# Shaping a minibinder against FlgN

The target is the FlgN protein from Synergistota.

Target sequence: MLDDFRENLSSLASTELALYNELALLVQKEGECVRSGDLDCLLSILVEKQDVISRQELVQEGWNTICTGLGLSEGRDGPVFWEKVASLLGPDGTDDLKASLAVIRDVAGSVLEEEQEVQTLLEEHVADLRKEMLRLNRGKKAVHGYYKSGGSF

Starting binder sequence: QRSDDWLRFMRNFLERKFAAIEAALKAAEPAGDPDRVEEVRQMRLHVEVEVYEEVRRYLNRRMRSRLRQ

Predicted structure:
Amino acid sequence: MLDDFRENLSSLASTELALYNELALLVQKEGECVRSGDLDCLLSILVEKQDVISRQELVQEGWNTICTGLGLSEGRDGPVFWEKVASLLGPDGTDDLKASLAVIRDVAGSVLEEEQEVQTLLEEHVADLRKEMLRLNRGKKAVHGYYKSGGSF
Amino acid sequence: QRSDDWLRFMRNFLERKFAAIEAALKAAEPAGDPDRVEEVRQMRLHVEVEVYEEVRRYLNRRMRSRLRQ
Repeated sequence: MLDDFRENLSSLASTELALYNELALLVQKEGECVRSGDLDCLLSILVEKQDVISRQELVQEGWNTICTGLGLSEGRDGPVFWEKVASLLGPDGTDDLKASLAVIRDVAGSVLEEEQEVQTLLEEHVADLRKEMLRLNRGKKAVHGYYKSGGSF
Repeated sequence: QRSDDWLRFMRNFLERKFAAIEAALKAAEPAGDPDRVEEVRQMRLHVEVEVYEEVRRYLNRRMRSRLRQ
């Protein structure tokens, strides 16, 4: 019973960290695709990212199940969560889980920061493409239909 | 799941558009039609901007959803 509970917590934390590390690598590749202007690469990376995100959602459901079983509505990592986990594992039995969740928070924060940088790279790339379109438009008299319809649906 | 469907749709859309653009360019260059070649090149830039803008909007929606959690 207690060994199963401890193993379940450890397995969820280990899986979550592995998925965030996968996301970190994919966000780095995403930035590389944007810098190189490789749109096929970018869309392929976004598909891989969505698969990892979907697997992370399953891990969050695992945490939600644990928290519900402990009678918690606030989720993990709050003071009530740690009180309940310590009551089951002993006060010394929570140290590894606390360390794991701290590492997960650090990696997740880094991934969000890198994703924001990719947003900036995308904005810059679109601006560059629009400058190129303007340069070509000045070189010849207007091809009206193409420029007018681009943003409409 | 809806996000996966949107991404798959965008890849298929891009593949079809670029294949059609490359075919049009391949036909225009040997025929010696410089106006048509330039028209096709402008169509490619337009498609790229549209796809990058849709990707940017997709990522922005995902970021906002995560921040609410």

All structures and binding outcomes here are computed predictions, and none has been measured.

## Helix 1 near target Q50

Is there any binding benefit from the binder mutation D4->T?

Result: No predicted benefit, and no harm. Either side chain only grazes target Q50. Elsewhere, binder M63 meets target L112, while binder E15 nears the like-charged target D40. The starting design remains the baseline.

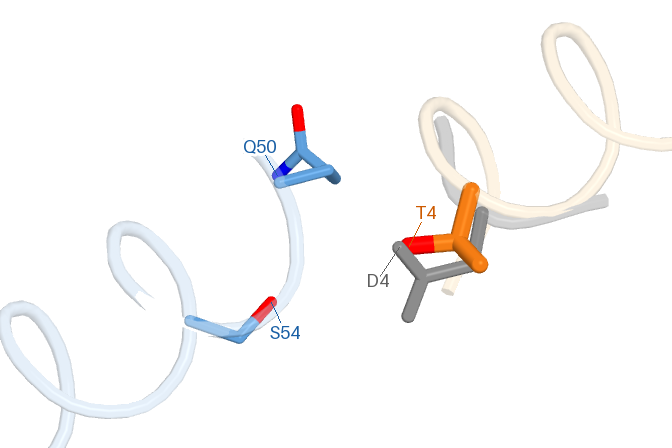
D4->T beside target Q50 and S54, with the old side chain gray, the new one orange and target residues blue. Dashes in these pictures mark polar contacts in a single prediction; the description keeps to bonds found in a majority of the models.

## The middle of helix 2

In which direction does E48->R push binding?

Result: Downward, in the prediction. Binder E48 only brushes target L129, yet with arginine the binder cannot be placed reliably. Charge reversal may matter, but the contacts do not explain the loss.

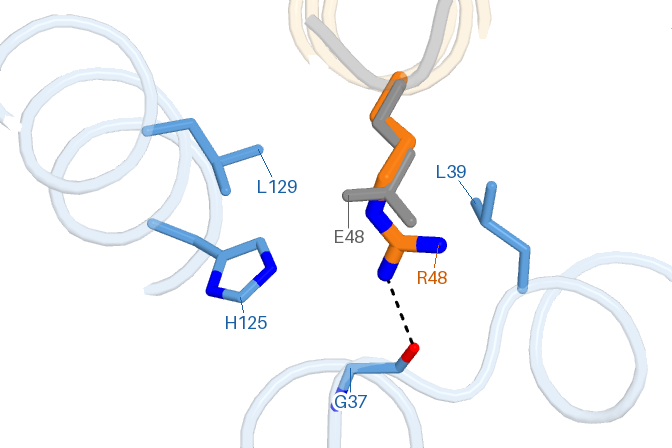
E48->R near target L39, H125 and L129.

Suppose Y52->H were present. Would this design bind FlgN more poorly?

Result: Yes, far more poorly, by prediction. Binder Y52 nestles among target L39, L42, L122, H125, V126 and L129. Histidine yields no dependable complex, probably because its smaller, more polar ring cannot fill this mostly hydrophobic pocket.

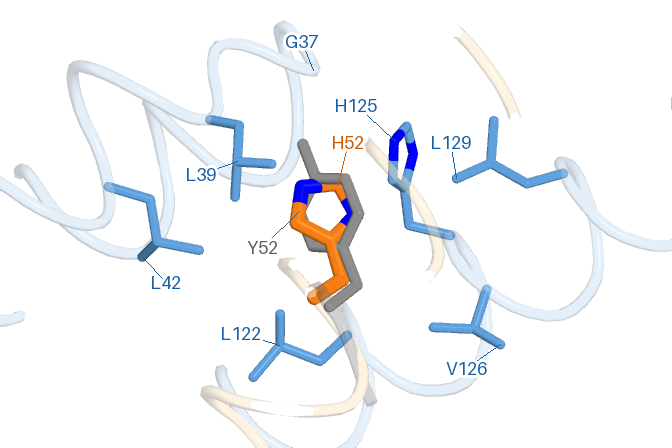
Y52->H, overlaid on the baseline pose, among target L39, L42, L122, H125 and L129.

Up, down or flat: how does E53->D affect binding?

Result: Down, as modelled. Binder E53 rests on target V126 and forms a salt bridge with target R130. Aspartate keeps the charge but leaves the binder's placement uncertain. One carbon shorter, it may lack the necessary reach.

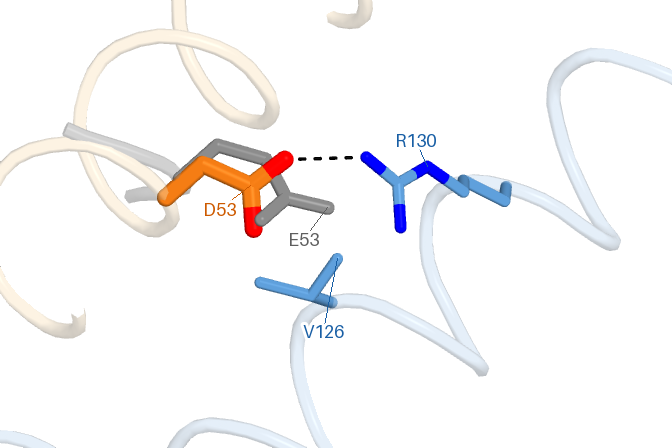
E53->D beside target V126 and R130.

Does V49->W bring any binding benefit?

Result: None. It is a predicted liability. Binder V49 fits against target L129, R130 and M133. No reliable arrangement emerges with tryptophan, whose rings are probably too bulky for this space.

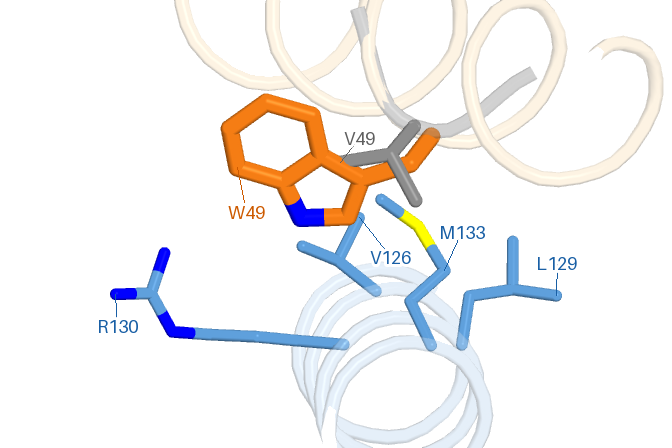
V49->W among target V126, L129, R130 and M133.

Which way does L45->Q push binding?

Result: Steeply downward, in the prediction. Binder L45 lies against target E132 and M133, whereas the glutamine design has no trustworthy pose. A polar amide is likely a poor substitute for leucine against methionine.

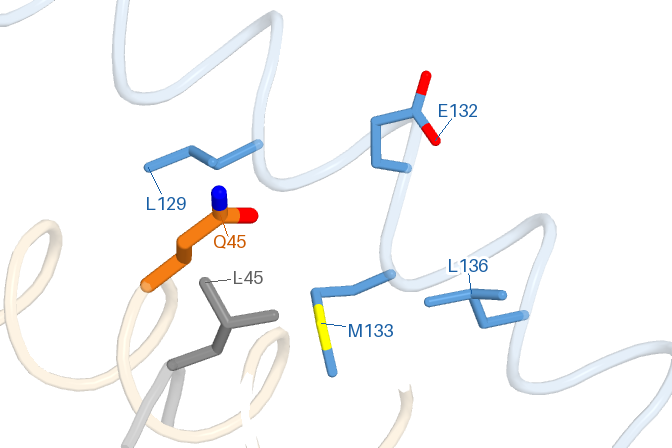
L45->Q near target L129, E132, M133 and L136.

Suppose the binder carried E53->V. Would it be a poorer binder?

Result: Yes, it is predicted to be poorer. Valine cannot form the salt bridge to target R130, and the complex becomes uncertain. Together with the aspartate design, this suggests that both length and charge matter here.

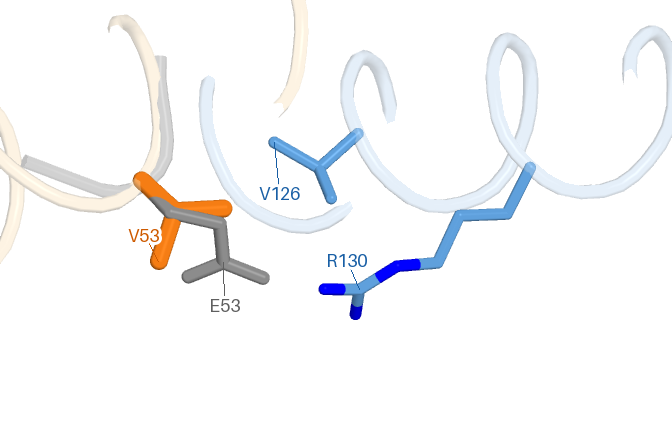
E53->V, overlaid on the baseline pose, beside target V126 and R130.

Is binding up, down or flat with E48->N?

Result: Far down, as computed. The light touch on target L129 gives way to an unresolved pose. Asparagine and arginine both remove a negative charge, so glutamate may help electrostatically or by stabilizing the binder's helix, though the contacts cannot settle this.

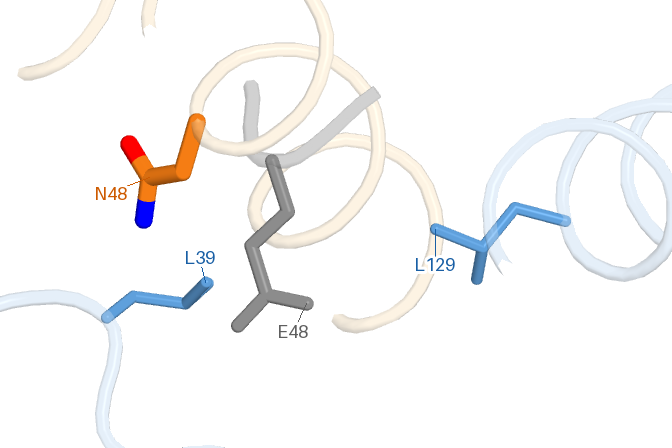
E48->N near target L39 and L129.

## Opposite ends of the interface

Is anything gained in binding from D4->R?

Result: No benefit and no harm are predicted. Arginine skims target V47 and D51 as well as Q50, apparently too lightly to matter. Binder M63 again meets target L112, and the starting design is still the baseline.

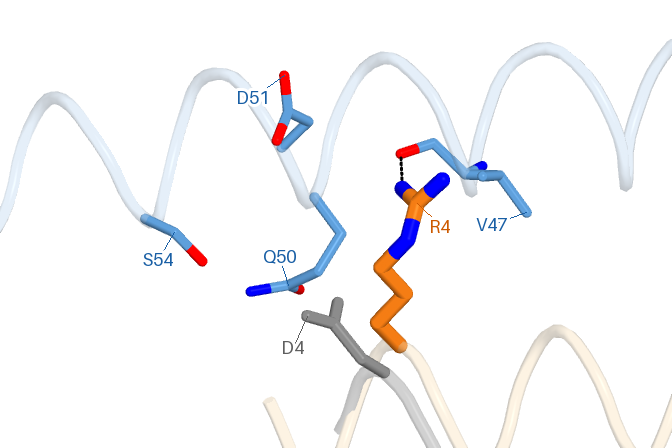
D4->R near target V47, Q50, D51 and S54.

In which direction does Q42->L move binding?

Result: Upward, in the prediction. Binder Q42 hovers at the edge of target L136, N137 and K140, while leucine settles onto target M133 and L136. A nonpolar side chain probably covers this hydrophobic patch better. Q42->L joins the baseline.

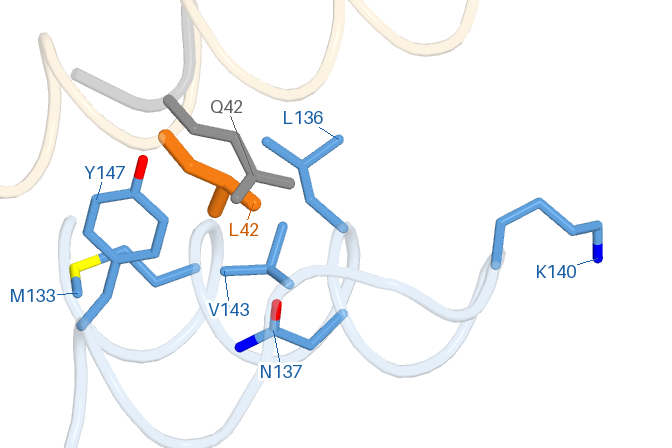
Q42->L beside target M133, L136, N137 and K140.

Suppose S3->G were added. Would binding suffer?

Result: No, it is expected to be about as good as before. Binder S3 makes only glancing contact with target Q50 in this baseline, as does glycine. The salt bridge from binder R66 to target E115 disappears without evident cost. The mutation is not kept.

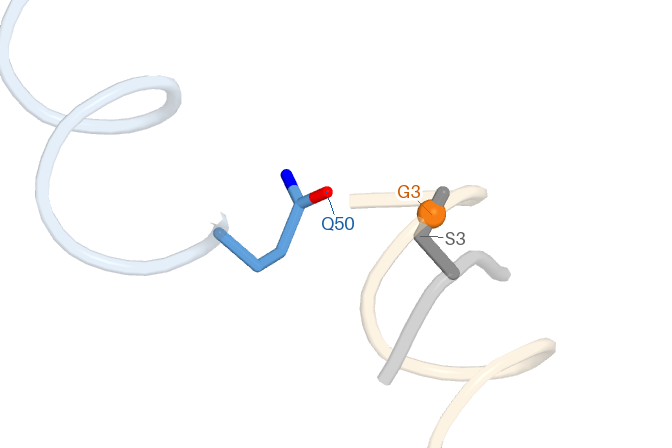
S3->G beside target Q50.

## The hydrophobic core and its border

Up, down or flat: what does Y52->D do to binding?

Result: Far down, by prediction. Without the tyrosine ring among target L39, L42, L122 and L129, the binder finds no convincing position. Aspartate, like histidine, is smaller and more polar, and burying its charge would probably be costly.

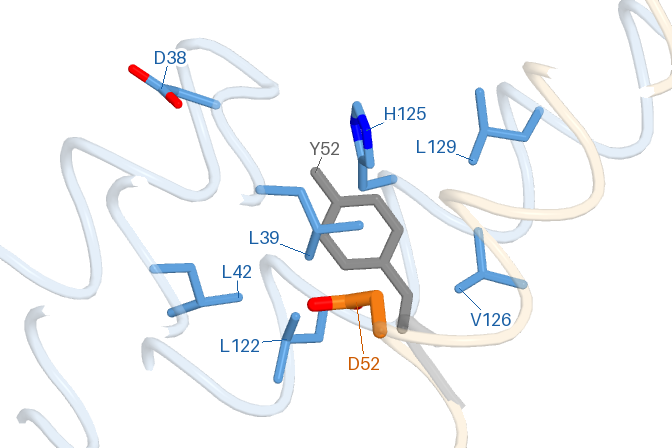
Y52->D, overlaid on the baseline pose, among target L39, L42, L122, H125 and L129.

Is there any binding benefit from V55->I?

Result: Yes, a predicted benefit. Binder V55 leans on target L46, and isoleucine also reaches target L42 and L43. Its extra carbon seems to fill space among these leucines, although binder R11 loses its contact with target L43. V55->I joins the baseline.

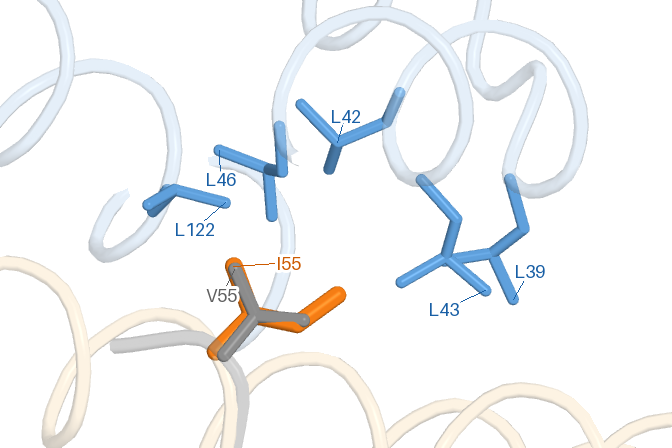
V55->I among target L39, L42, L43, L46 and L122.

Which way does L59->N push binding?

Result: Upward, as modelled. Binder L59 presses a nonpolar side chain against the charged target E30. Asparagine instead hydrogen-bonds to target E30 and Q119 and lies against the latter, while binder N60 gains its own hydrogen bond to that glutamine. This polar border appears to prefer a polar partner. L59->N is carried forward.

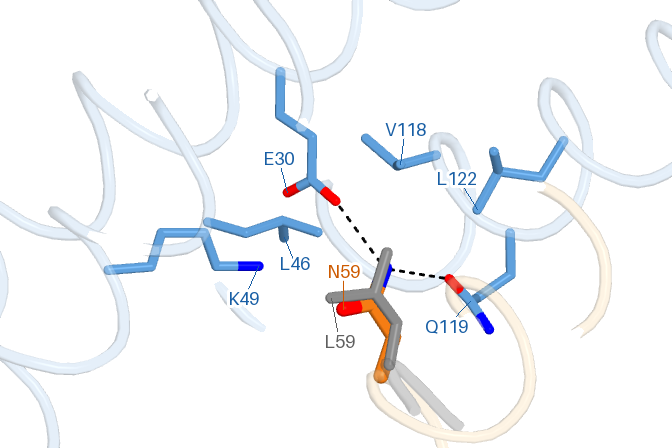
L59->N near target E30, K49, Q119 and L122.

## The rim around target Q50

Suppose D4->S were present. Would the binder be poorer for it?

Result: No, its predicted binding is about the same. Serine, like aspartate, scarcely reaches target Q50. Binder R11 gains packing and a hydrogen bond with target S44, and binder Q69 meets target Q60, to no clear advantage. The baseline stands.

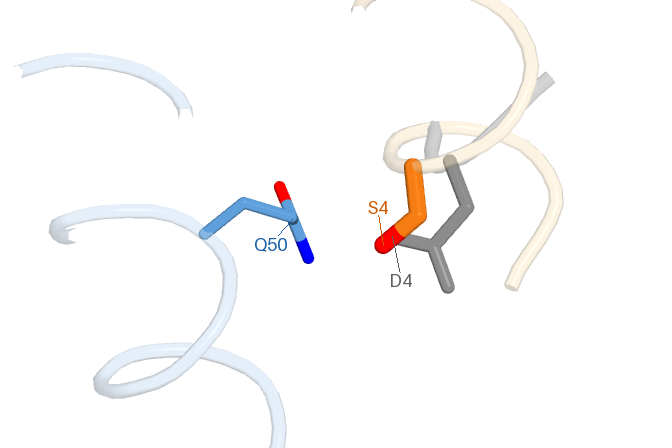
D4->S beside target Q50.

Does Y58->F send binding up or down, or leave it flat?

Result: Up, in the prediction. Binder Y58 hydrogen-bonds to target Q50, which phenylalanine, lacking the hydroxyl, merely brushes. Binder R11 gains a hydrogen bond to target S44, but that also appears with D4->S and brings no gain there, so the contacts leave the improvement unexplained. Y58->F enters the baseline.

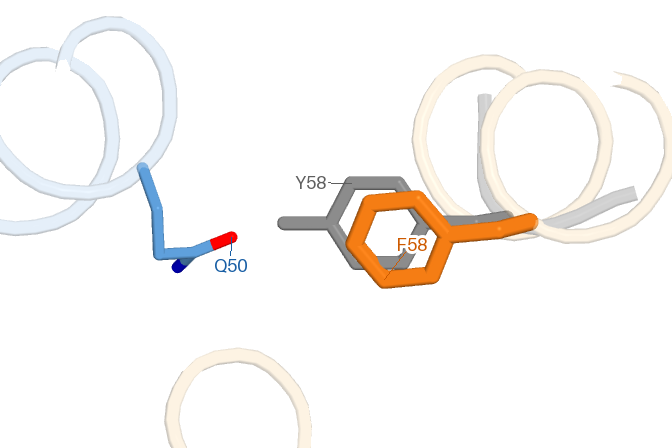
Y58->F beside target Q50.

## The C-terminal half of helix 2

Does N60->E offer any binding benefit?

Result: Neither benefit nor harm is predicted. Binder N60 hydrogen-bonds to target Q119, while glutamate only grazes it, and binder R11 slips off target L43. These contacts seem dispensable. The baseline keeps N60.

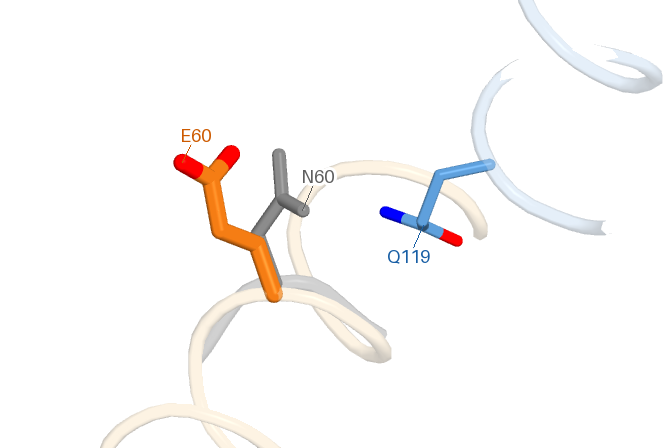
N60->E beside target Q119.

In which direction does R64->K push binding?

Result: Nowhere; predicted binding stays put. Neither side chain makes lasting contact with the target, and both are positive, so the interface probably changes little. The baseline keeps R64.

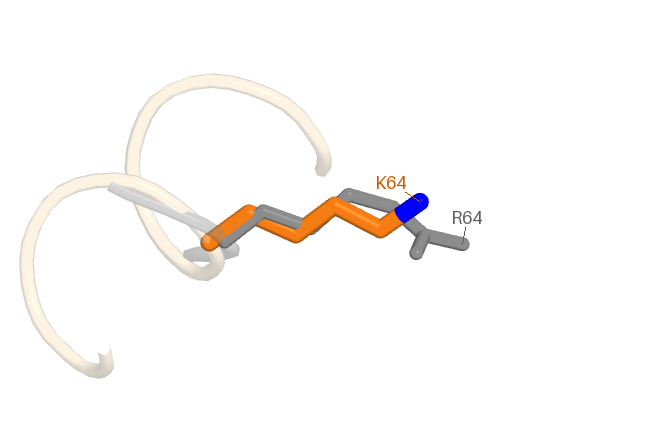
R64->K, with no target residue close enough to draw.

Suppose I55->V were introduced. Would this design bind more poorly than the baseline?

Result: Yes, far more poorly, as computed. Valine keeps target L42 and L46 but trades target L43 for L122. Binder R62 leaves target I53, and binder R66 loses its salt bridge to target E115. New contacts from binder R56, F58 and N59 to target E123, L46 and K49, respectively, do not compensate. Isoleucine again appears to fill the core better, and it stays.

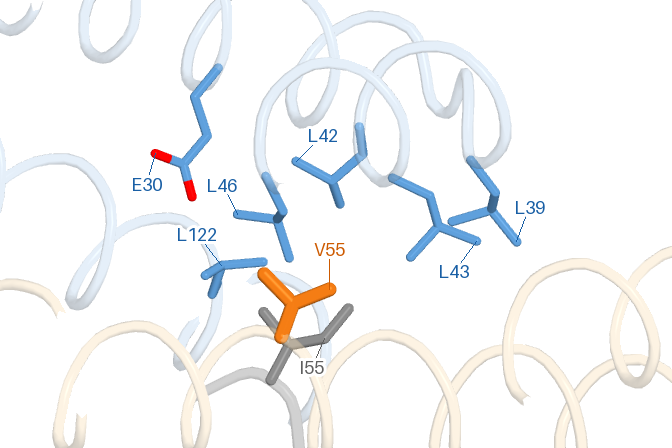
I55->V among target L39, L42, L43, L46 and L122.

## The whole interface

The best design carries Q42->L, V55->I, Y58->F and L59->N, and is predicted to bind far better than the start, with a confidently modelled interface.

Final binder sequence: QRSDDWLRFMRNFLERKFAAIEAALKAAEPAGDPDRVEEVRLMRLHVEVEVYEEIRRFNNRRMRSRLRQ

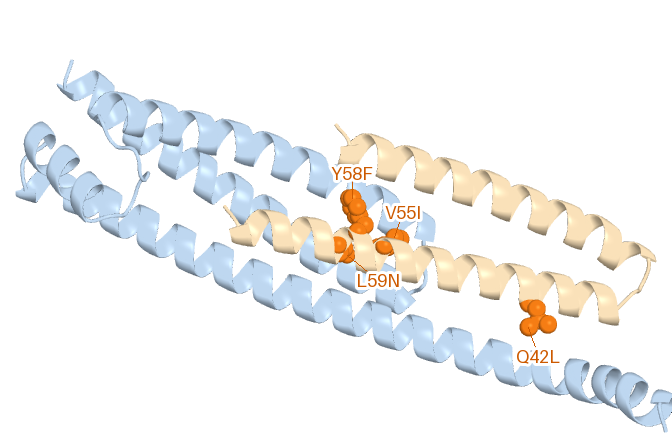
The final complex, with the target pale blue, the binder pale orange and side chains that differ from the start as orange spheres.

What does FlgN want from a binder? The predictions favor a closely fitted hydrophobic face on helix 2. Binder Y52 supplies a large aromatic ring for the pocket around target L39, L42, L122 and L129, and binder I55 suits target L42, L43 and L46 better than valine does. Leucines at binder positions 42 and 45 cover the patch around target M133, with a compact valine at binder position 49. On helix 1, binder L7, L14 and F18 add nonpolar contacts, though no mutation tests them.

Around this core, the predictions favor specific polar partners: binder E53 to reach target R130, and binder N59 to hydrogen-bond with target E30 and Q119. They also prefer E48 and F58 on the binder, for reasons the contacts leave open. Binder positions 3, 4, 60 and 64 tolerate the mutations tried but gain nothing from them.

On the binder, the predictions argue against smaller polar residues at 52, valine at 55, a polar amide at 45, a bulky ring at 49, and giving up the glutamate at either 48 or 53.